The binder covered a largely hydrophobic surface on the HTH-type transcriptional repressor KstR2 C-terminal domain-containing protein from Aurantiacibacter atlanticus, where helices rich in leucine, alanine and tryptophan met adjoining loops. All structures and binding outcomes here were computed, not measured.

Target sequence: MADIDAALEGKTTPLGRLRALVHAHIHLVNGDRRHIHRVWTVEWLKLSESARARLEMRSAEYRDIIQDTMRLLFDNEYIFAEPDLSGHLLMPALNWTRTWIHSPPDKCDRELVDSICAAFLNLPVDEFRKRLNSVEGCASDVTP

Starting minibinder, 65 residues: SLIKKLFLKSAIMQIAKMIKEAKAAGDPEKARKLTKTGIDYLERYAKKNGIDADEQIEALREEFS

The predicted pose of the binder on its target:
Amino acid sequence: MADIDAALEGKTTPLGRLRALVHAHIHLVNGDRRHIHRVWTVEWLKLSESARARLEMRSAEYRDIIQDTMRLLFDNEYIFAEPDLSGHLLMPALNWTRTWIHSPPDKCDRELVDSICAAFLNLPVDEFRKRLNSVEGCASDVTP
Amino acid sequence: SLIKKLFLKSAIMQIAKMIKEAKAAGDPEKARKLTKTGIDYLERYAKKNGIDADEQIEALREEFS
Repeated sequence: MADIDAALEGKTTPLGRLRALVHAHIHLVNGDRRHIHRVWTVEWLKLSESARARLEMRSAEYRDIIQDTMRLLFDNEYIFAEPDLSGHLLMPALNWTRTWIHSPPDKCDRELVDSICAAFLNLPVDEFRKRLNSVEGCASDVTP
Repeated sequence: SLIKKLFLKSAIMQIAKMIKEAKAAGDPEKARKLTKTGIDYLERYAKKNGIDADEQIEALREEFS
């Protein structure tokens, strides 16, 4: 959760926010922080009532971030499906990467993240990269 | 590409799940809208990417239309 906030810091464009969201989620599900995701999904019933309330609040914040990002994409005509449908299509697909990513996601992150963004936006990967660079290219070299 | 095929497969499964959930919740209007908009989304996605998903999409149409 704190990592998603940090990843989105300074990202103002719809495409930049999408990429940051996908990147952060892939690391949450498949990376060093996957035990945190496990607490969200599997072990939350074992938590104290106050710990569950905090986790539920952070989950709501994450859902708001997803909805805001989908709304930005929709309003700027990057996607044609309604934001609710779009979010429900994206997030299960990201969660599903756990079942087919066979190596740690450290060295393939950029290519994988860009490919997933492109697949979600229904674009070729090169076109996604061009559009991302175009909206972020007003400032030199914004690296992930 | 492989990732686009996987995304499409995931989307088919998720749309079917959402339709089932709307029916189970007693909201047939939502289920009908999801069926119509969901199938349209899947067909456009498959066509644009040259993915042959006709069998999977037709199965969804037959089950829920």

The binder's first helix lay against target Trp100, Trp96, Ala93, Leu89 and Leu85. Its second helix reached target Phe80 and Ala81 and hydrogen-bonded to Ala119 and Asn122. Each trial mutated the baseline, meaning the best design up to that point.

## Trial 1: Ser10Ile/Tyr45Asn

Ser10Ile/Tyr45Asn gave a large predicted loss and was discarded. Binder Ser10 had rested against target Ala93 and Trp96, while binder Tyr45 touched target Ala119 and Asn122 and hydrogen-bonded to the Ala119 backbone. The mutant could not be placed reliably. Isoleucine may have crowded a tight site, or asparagine may have lacked tyrosine's reach.

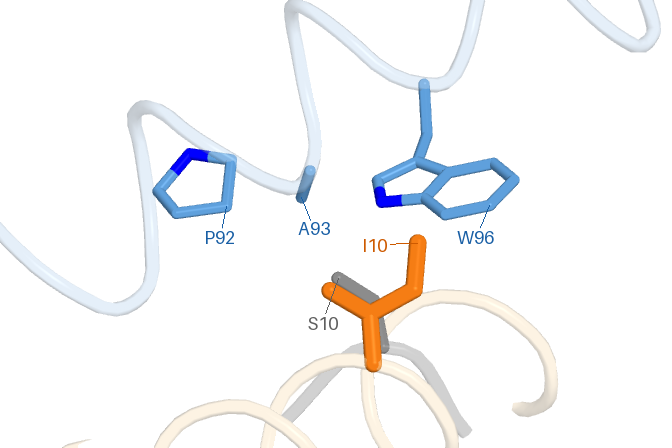
Ser10Ile beside target Pro92, Ala93 and Trp96, with the old side chain gray, the new one orange and target residues blue. Throughout, dashed lines are the polar contacts of just the one model drawn; the text counts only contacts that most of the models share.

## Trial 2: Lys36Arg/Thr37Ala

Lys36Arg/Thr37Ala left computed binding essentially unchanged, and the baseline stood. Neither second-helix position made consistent contact with the target before or after, which probably explained the indifference.

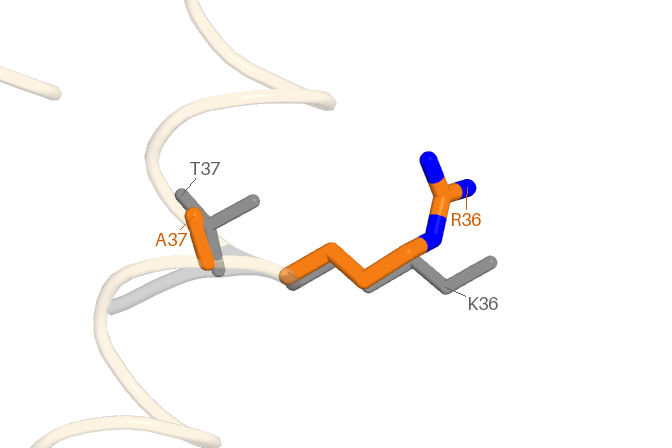
Lys36Arg/Thr37Ala, with no target residue near enough to draw.

## Trial 3: Leu6Ala/Ala11Glu

Leu6Ala/Ala11Glu was computed to be unfavorable and was dropped. In the first helix, Leu6 had leaned on target Trp100, and Ala11 had grazed target Leu89. No dependable binding arrangement emerged for the mutant. Either uncovering the tryptophan or placing a charge beside the leucine could have been responsible.

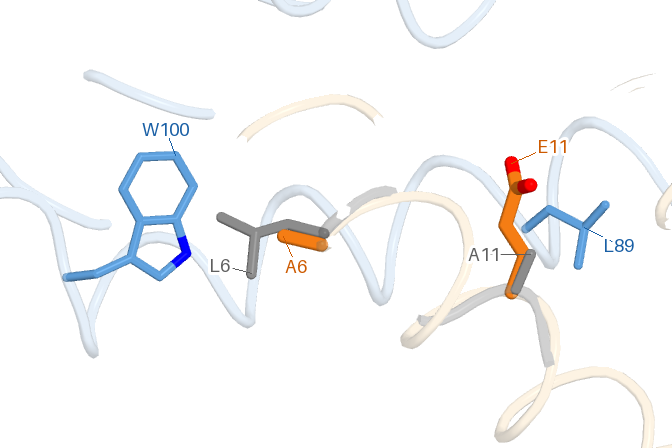
Leu6Ala/Ala11Glu with target Leu89 and Trp100.

## Trial 4: Leu6Tyr/Lys9Phe

With Leu6Tyr/Lys9Phe, the modelled interaction stayed about level, so neither mutation was kept. Binder Tyr6 retained the contact with target Trp100 and also reached Trp96, but Phe9 lost the Trp96 contact that Lys9 had made. The two effects may have cancelled.

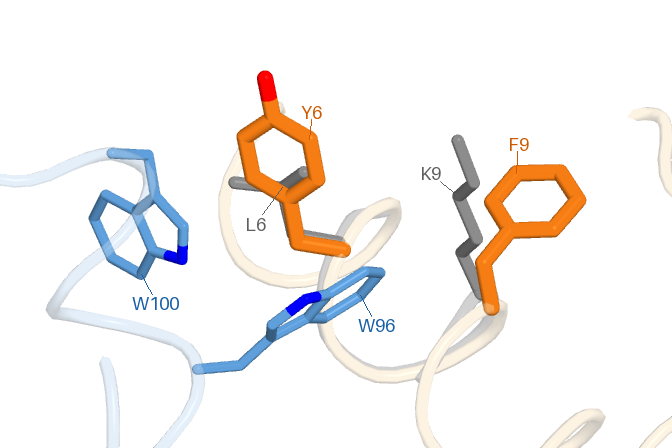
Leu6Tyr/Lys9Phe near target Trp96 and Trp100.

## Trial 5: Leu6Gln/Thr37Phe

Leu6Gln/Thr37Phe produced a predicted gain and became the baseline. Binder Gln6 stayed against target Trp100 and added a hydrogen bond to Trp96, which a leucine side chain cannot make. On the second helix, Phe37 reached target Ala81 and Leu85, a nonpolar patch that threonine had not engaged. Either mutation, or both, could have contributed.

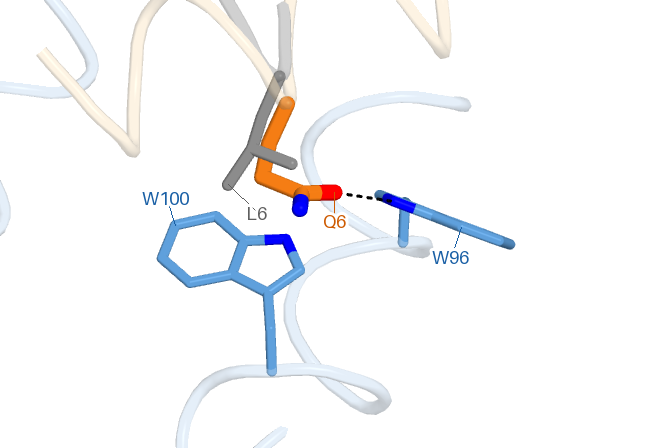
Leu6Gln with target Trp96 and Trp100.

## Trial 6: Phe37Leu

Computed binding went down with Phe37Leu, so phenylalanine stayed. Leucine failed to maintain the ring's contacts with target Ala81 and Leu85. This single mutation suggested that hydrophobicity alone was insufficient here, and that the ring's reach or breadth mattered.

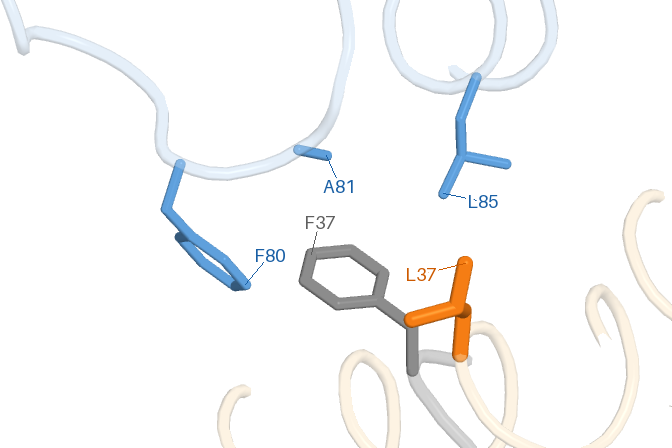
Phe37Leu beside target Phe80, Ala81 and Leu85.

## Trial 7: Ile15Trp

Ile15Trp was predicted to be roughly neutral and was not adopted. In the first helix, Ile15 touched target Leu89, and tryptophan extended that contact to Leu85. The extra coverage may have added little because binder Met18 and Phe37 already lay against Leu85.

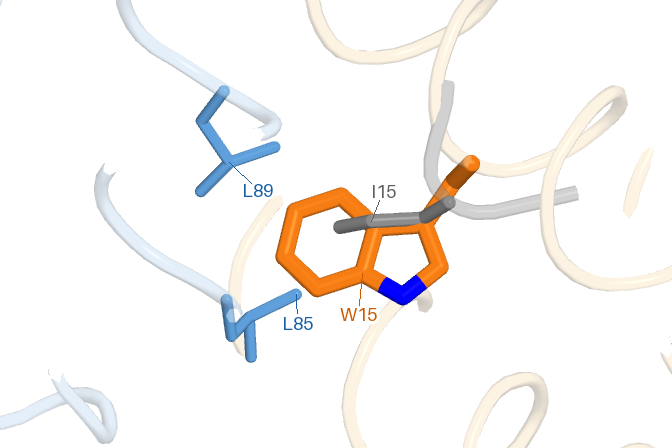
Ile15Trp with target Leu85 and Leu89.

## Trial 8: Phe7Tyr

The modelled interaction got stronger with Phe7Tyr, which was carried forward. Both rings sat against target Ala93 and Phe120 from the first helix. The added hydroxyl showed no hydrogen bond to the target, so the contacts did not explain the gain.

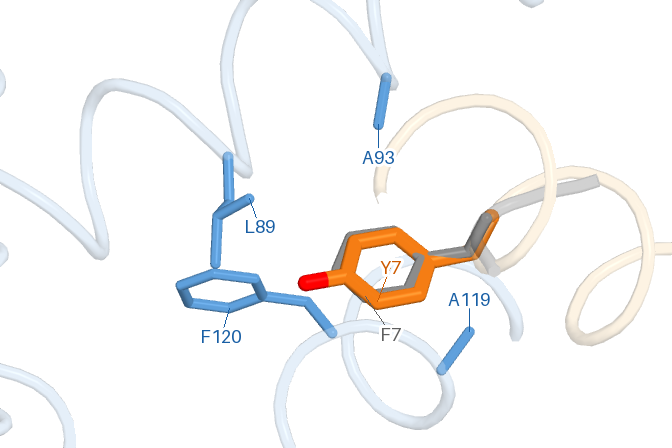
Phe7Tyr among target Leu89, Ala93, Ala119 and Phe120.

## Trial 9: Lys4Arg/Met18Gln

Lys4Arg/Met18Gln was predicted to boost binding and joined the baseline. Binder Arg4, like lysine, lay against target Ala119 and hydrogen-bonded to the Leu123 backbone. Farther along the first helix, Gln18 kept methionine's contact with target His88 but released Leu85, which binder Leu34 now touched. Binder Gln14 lost a hydrogen bond to the His88 backbone. Arginine's guanidinium group may have suited the target loop better, but the two mutations were not tested separately.

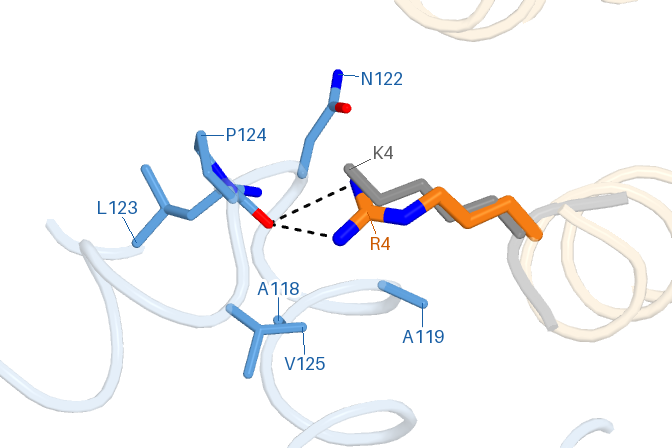
Lys4Arg beside target Ala119, Leu123 and neighboring residues.

## Trial 10: Arg4His

Arg4His caused a large predicted loss and was rejected. Arginine had engaged target Ala119 and the Leu123 backbone, whereas the mutant's position on the target was uncertain. Histidine is shorter, less flexible and usually uncharged, any of which could have made it a poor substitute.

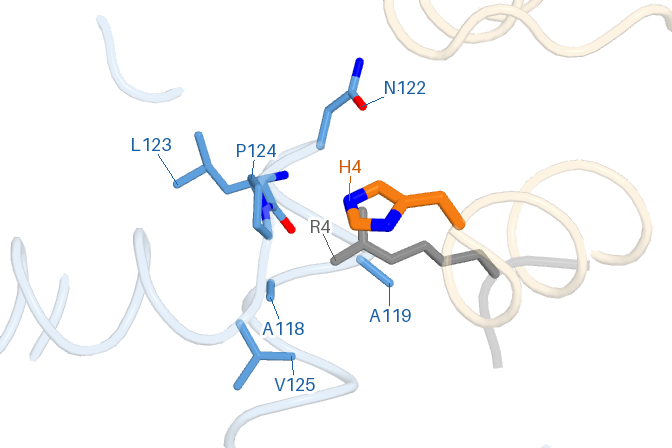
Arg4His near target Ala119 and the loop around Leu123.

## Trial 11: Gln6Glu/Tyr7Phe

Gln6Glu/Tyr7Phe was predicted to diminish binding, and the baseline held. Binder Glu6 preserved the hydrogen bond to target Trp96 and contact with both Trp96 and Trp100. Binder Phe7 kept target Ala93 and Phe120 and added Leu89. Elsewhere, binder Ile3 lost target Ser115, and binder Met13 lost target Trp96. The result agreed with the earlier preference for tyrosine, although the new negative charge might also have carried a cost.

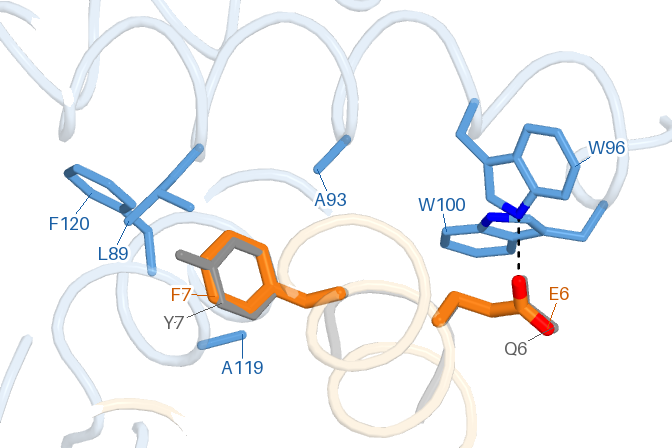
Gln6Glu/Tyr7Phe with target residues including Ala93, Trp96, Trp100 and Phe120.

## Trial 12: Arg4His/Gln6Leu

The modelled interaction got much weaker with Arg4His/Gln6Leu, and both were discarded. Binder His4 retained the contacts with target Ala119 and Leu123, while Leu6 kept target Trp100 but lost Trp96. Binder Ser10 lost its hydrogen bond to the target Ala93 backbone, and binder Lys48 no longer lay against target Asn122. New contacts from binder Tyr7 to target Ala119 and binder Tyr41 to target Phe80 did not compensate. Since histidine alone had given a large predicted loss, leucine's share was unclear.

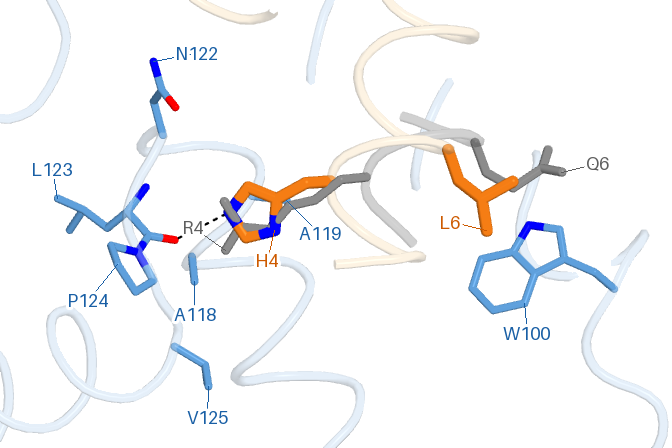
Arg4His/Gln6Leu with target residues including Trp100, Ala119 and Leu123.

## Trial 13: Ala11Val

Ala11Val was computed to be unfavorable, so alanine remained. Valine pressed against target Leu89, which alanine had only brushed. Binder Gln14 also gained contact with Leu89, but binder Ile15 lost it, and binder Lys9 lost target Trp96. The branched side chain may have nudged the helix out of its preferred fit.

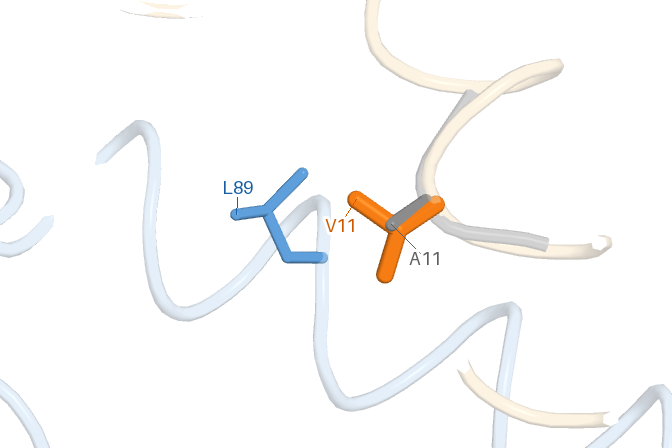
Ala11Val next to target Leu89.

## Trial 14: Leu2Lys/Arg4Met

Computed binding went down sharply with Leu2Lys/Arg4Met, which was not kept. Binder Leu2 had only skimmed target Trp100, while Arg4 had held target Ala119 and the Leu123 backbone. The mutant yielded no trustworthy complex. Methionine's inability to donate a side-chain hydrogen bond was a plausible cause, though an effect of Lys2 could not be excluded.

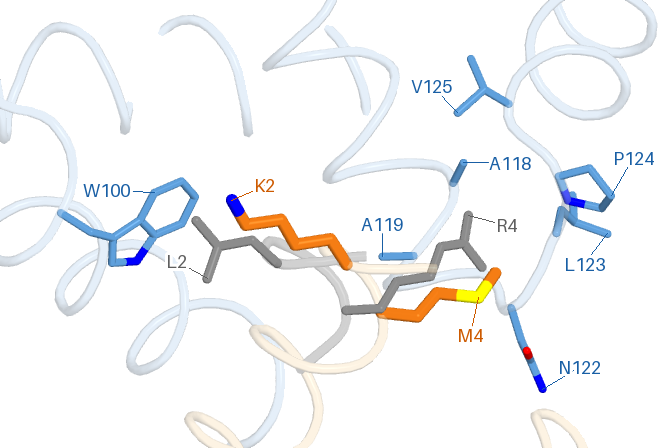
Leu2Lys/Arg4Met with target residues including Trp100, Ala119 and Leu123.

## Trial 15: Ile3Met/Ser10Ala

Ile3Met/Ser10Ala brought a large predicted loss and was set aside. Binder Ile3 had nestled among target Trp100, Ser115 and Ile116. Binder Ser10 had touched target Ala93 and Trp96 and hydrogen-bonded to the Ala93 backbone. With no reliable placement for the mutant, the loss of isoleucine's shape and of serine's hydroxyl both remained possible explanations.

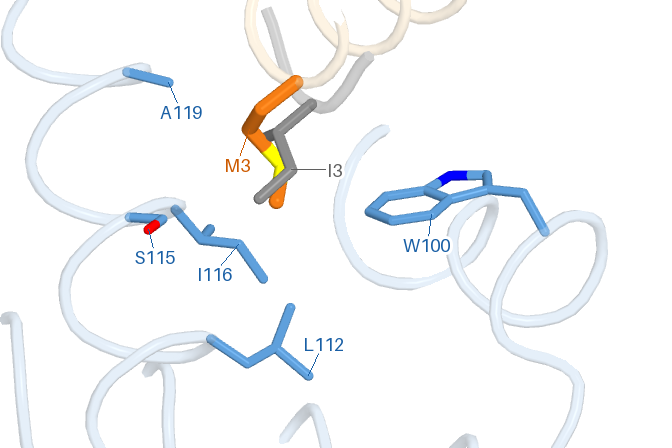
Ile3Met among target Trp100, Leu112, Ser115, Ile116 and Ala119.

## Trial 16: Leu2Phe

Leu2Phe made no appreciable difference to computed binding and was not retained. At the start of the first helix, phenylalanine made fuller contact with target Trp100 than leucine had. However, binder Ile3 lost target Ser115 and binder Met13 lost target Trp96, perhaps offsetting it.

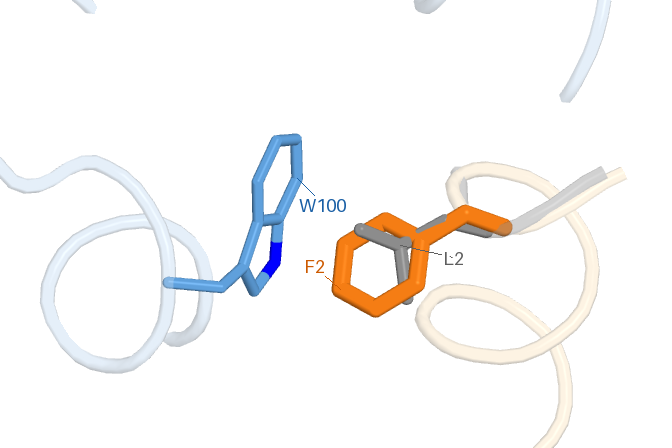
Leu2Phe beside target Trp100.

## What the predictions favored

The best design was the baseline from trial 9, carrying Lys4Arg/Leu6Gln/Phe7Tyr/Met18Gln/Thr37Phe. It showed a large predicted gain over the start and a confidently modelled interface.

Final sequence: SLIRKQYLKSAIMQIAKQIKEAKAAGDPEKARKLTKFGIDYLERYAKKNGIDADEQIEALREEFS

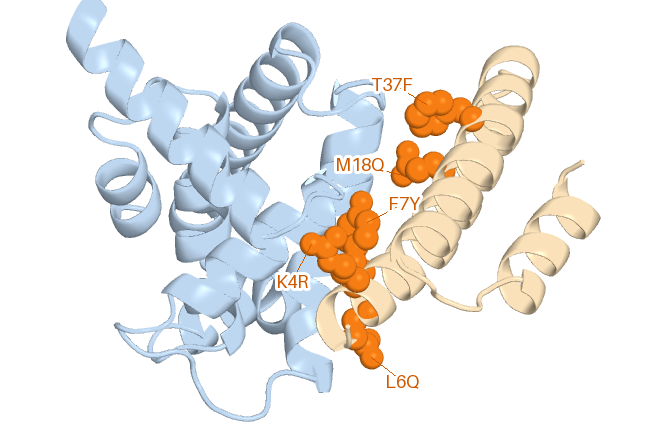
The final complex, with the target pale blue, the binder pale orange and side chains that differ from the start as orange spheres.

The binder's first helix carried most of the interface. The predictions favored arginine at position 4, a long hydrogen-bond donor facing the target Leu123 backbone, and tyrosine at position 7 against target Ala93 and Phe120. On the second helix, they preferred phenylalanine to leucine at position 37 for reaching target Ala81 and Leu85.

Evidence from paired mutations was less direct. It supported a neutral amide at binder position 6 beside target Trp96, branched hydrophobic Ile3, small polar Ser10, and Tyr45, which with binder Lys48 and Asn49 formed hydrogen bonds around target Ala119 and Asn122. The separate value of binder Gln18 remained unknown.

The predictions argued against histidine and probably methionine at position 4, and against enlarging Ala11 opposite target Leu89. Aromatic rings at binder positions 2 and 15, or at 6 and 9 together, brought no computed benefit. Although this surface was largely hydrophobic, the models favored closely fitted side chains combined with hydrogen bonds over simply adding bulk.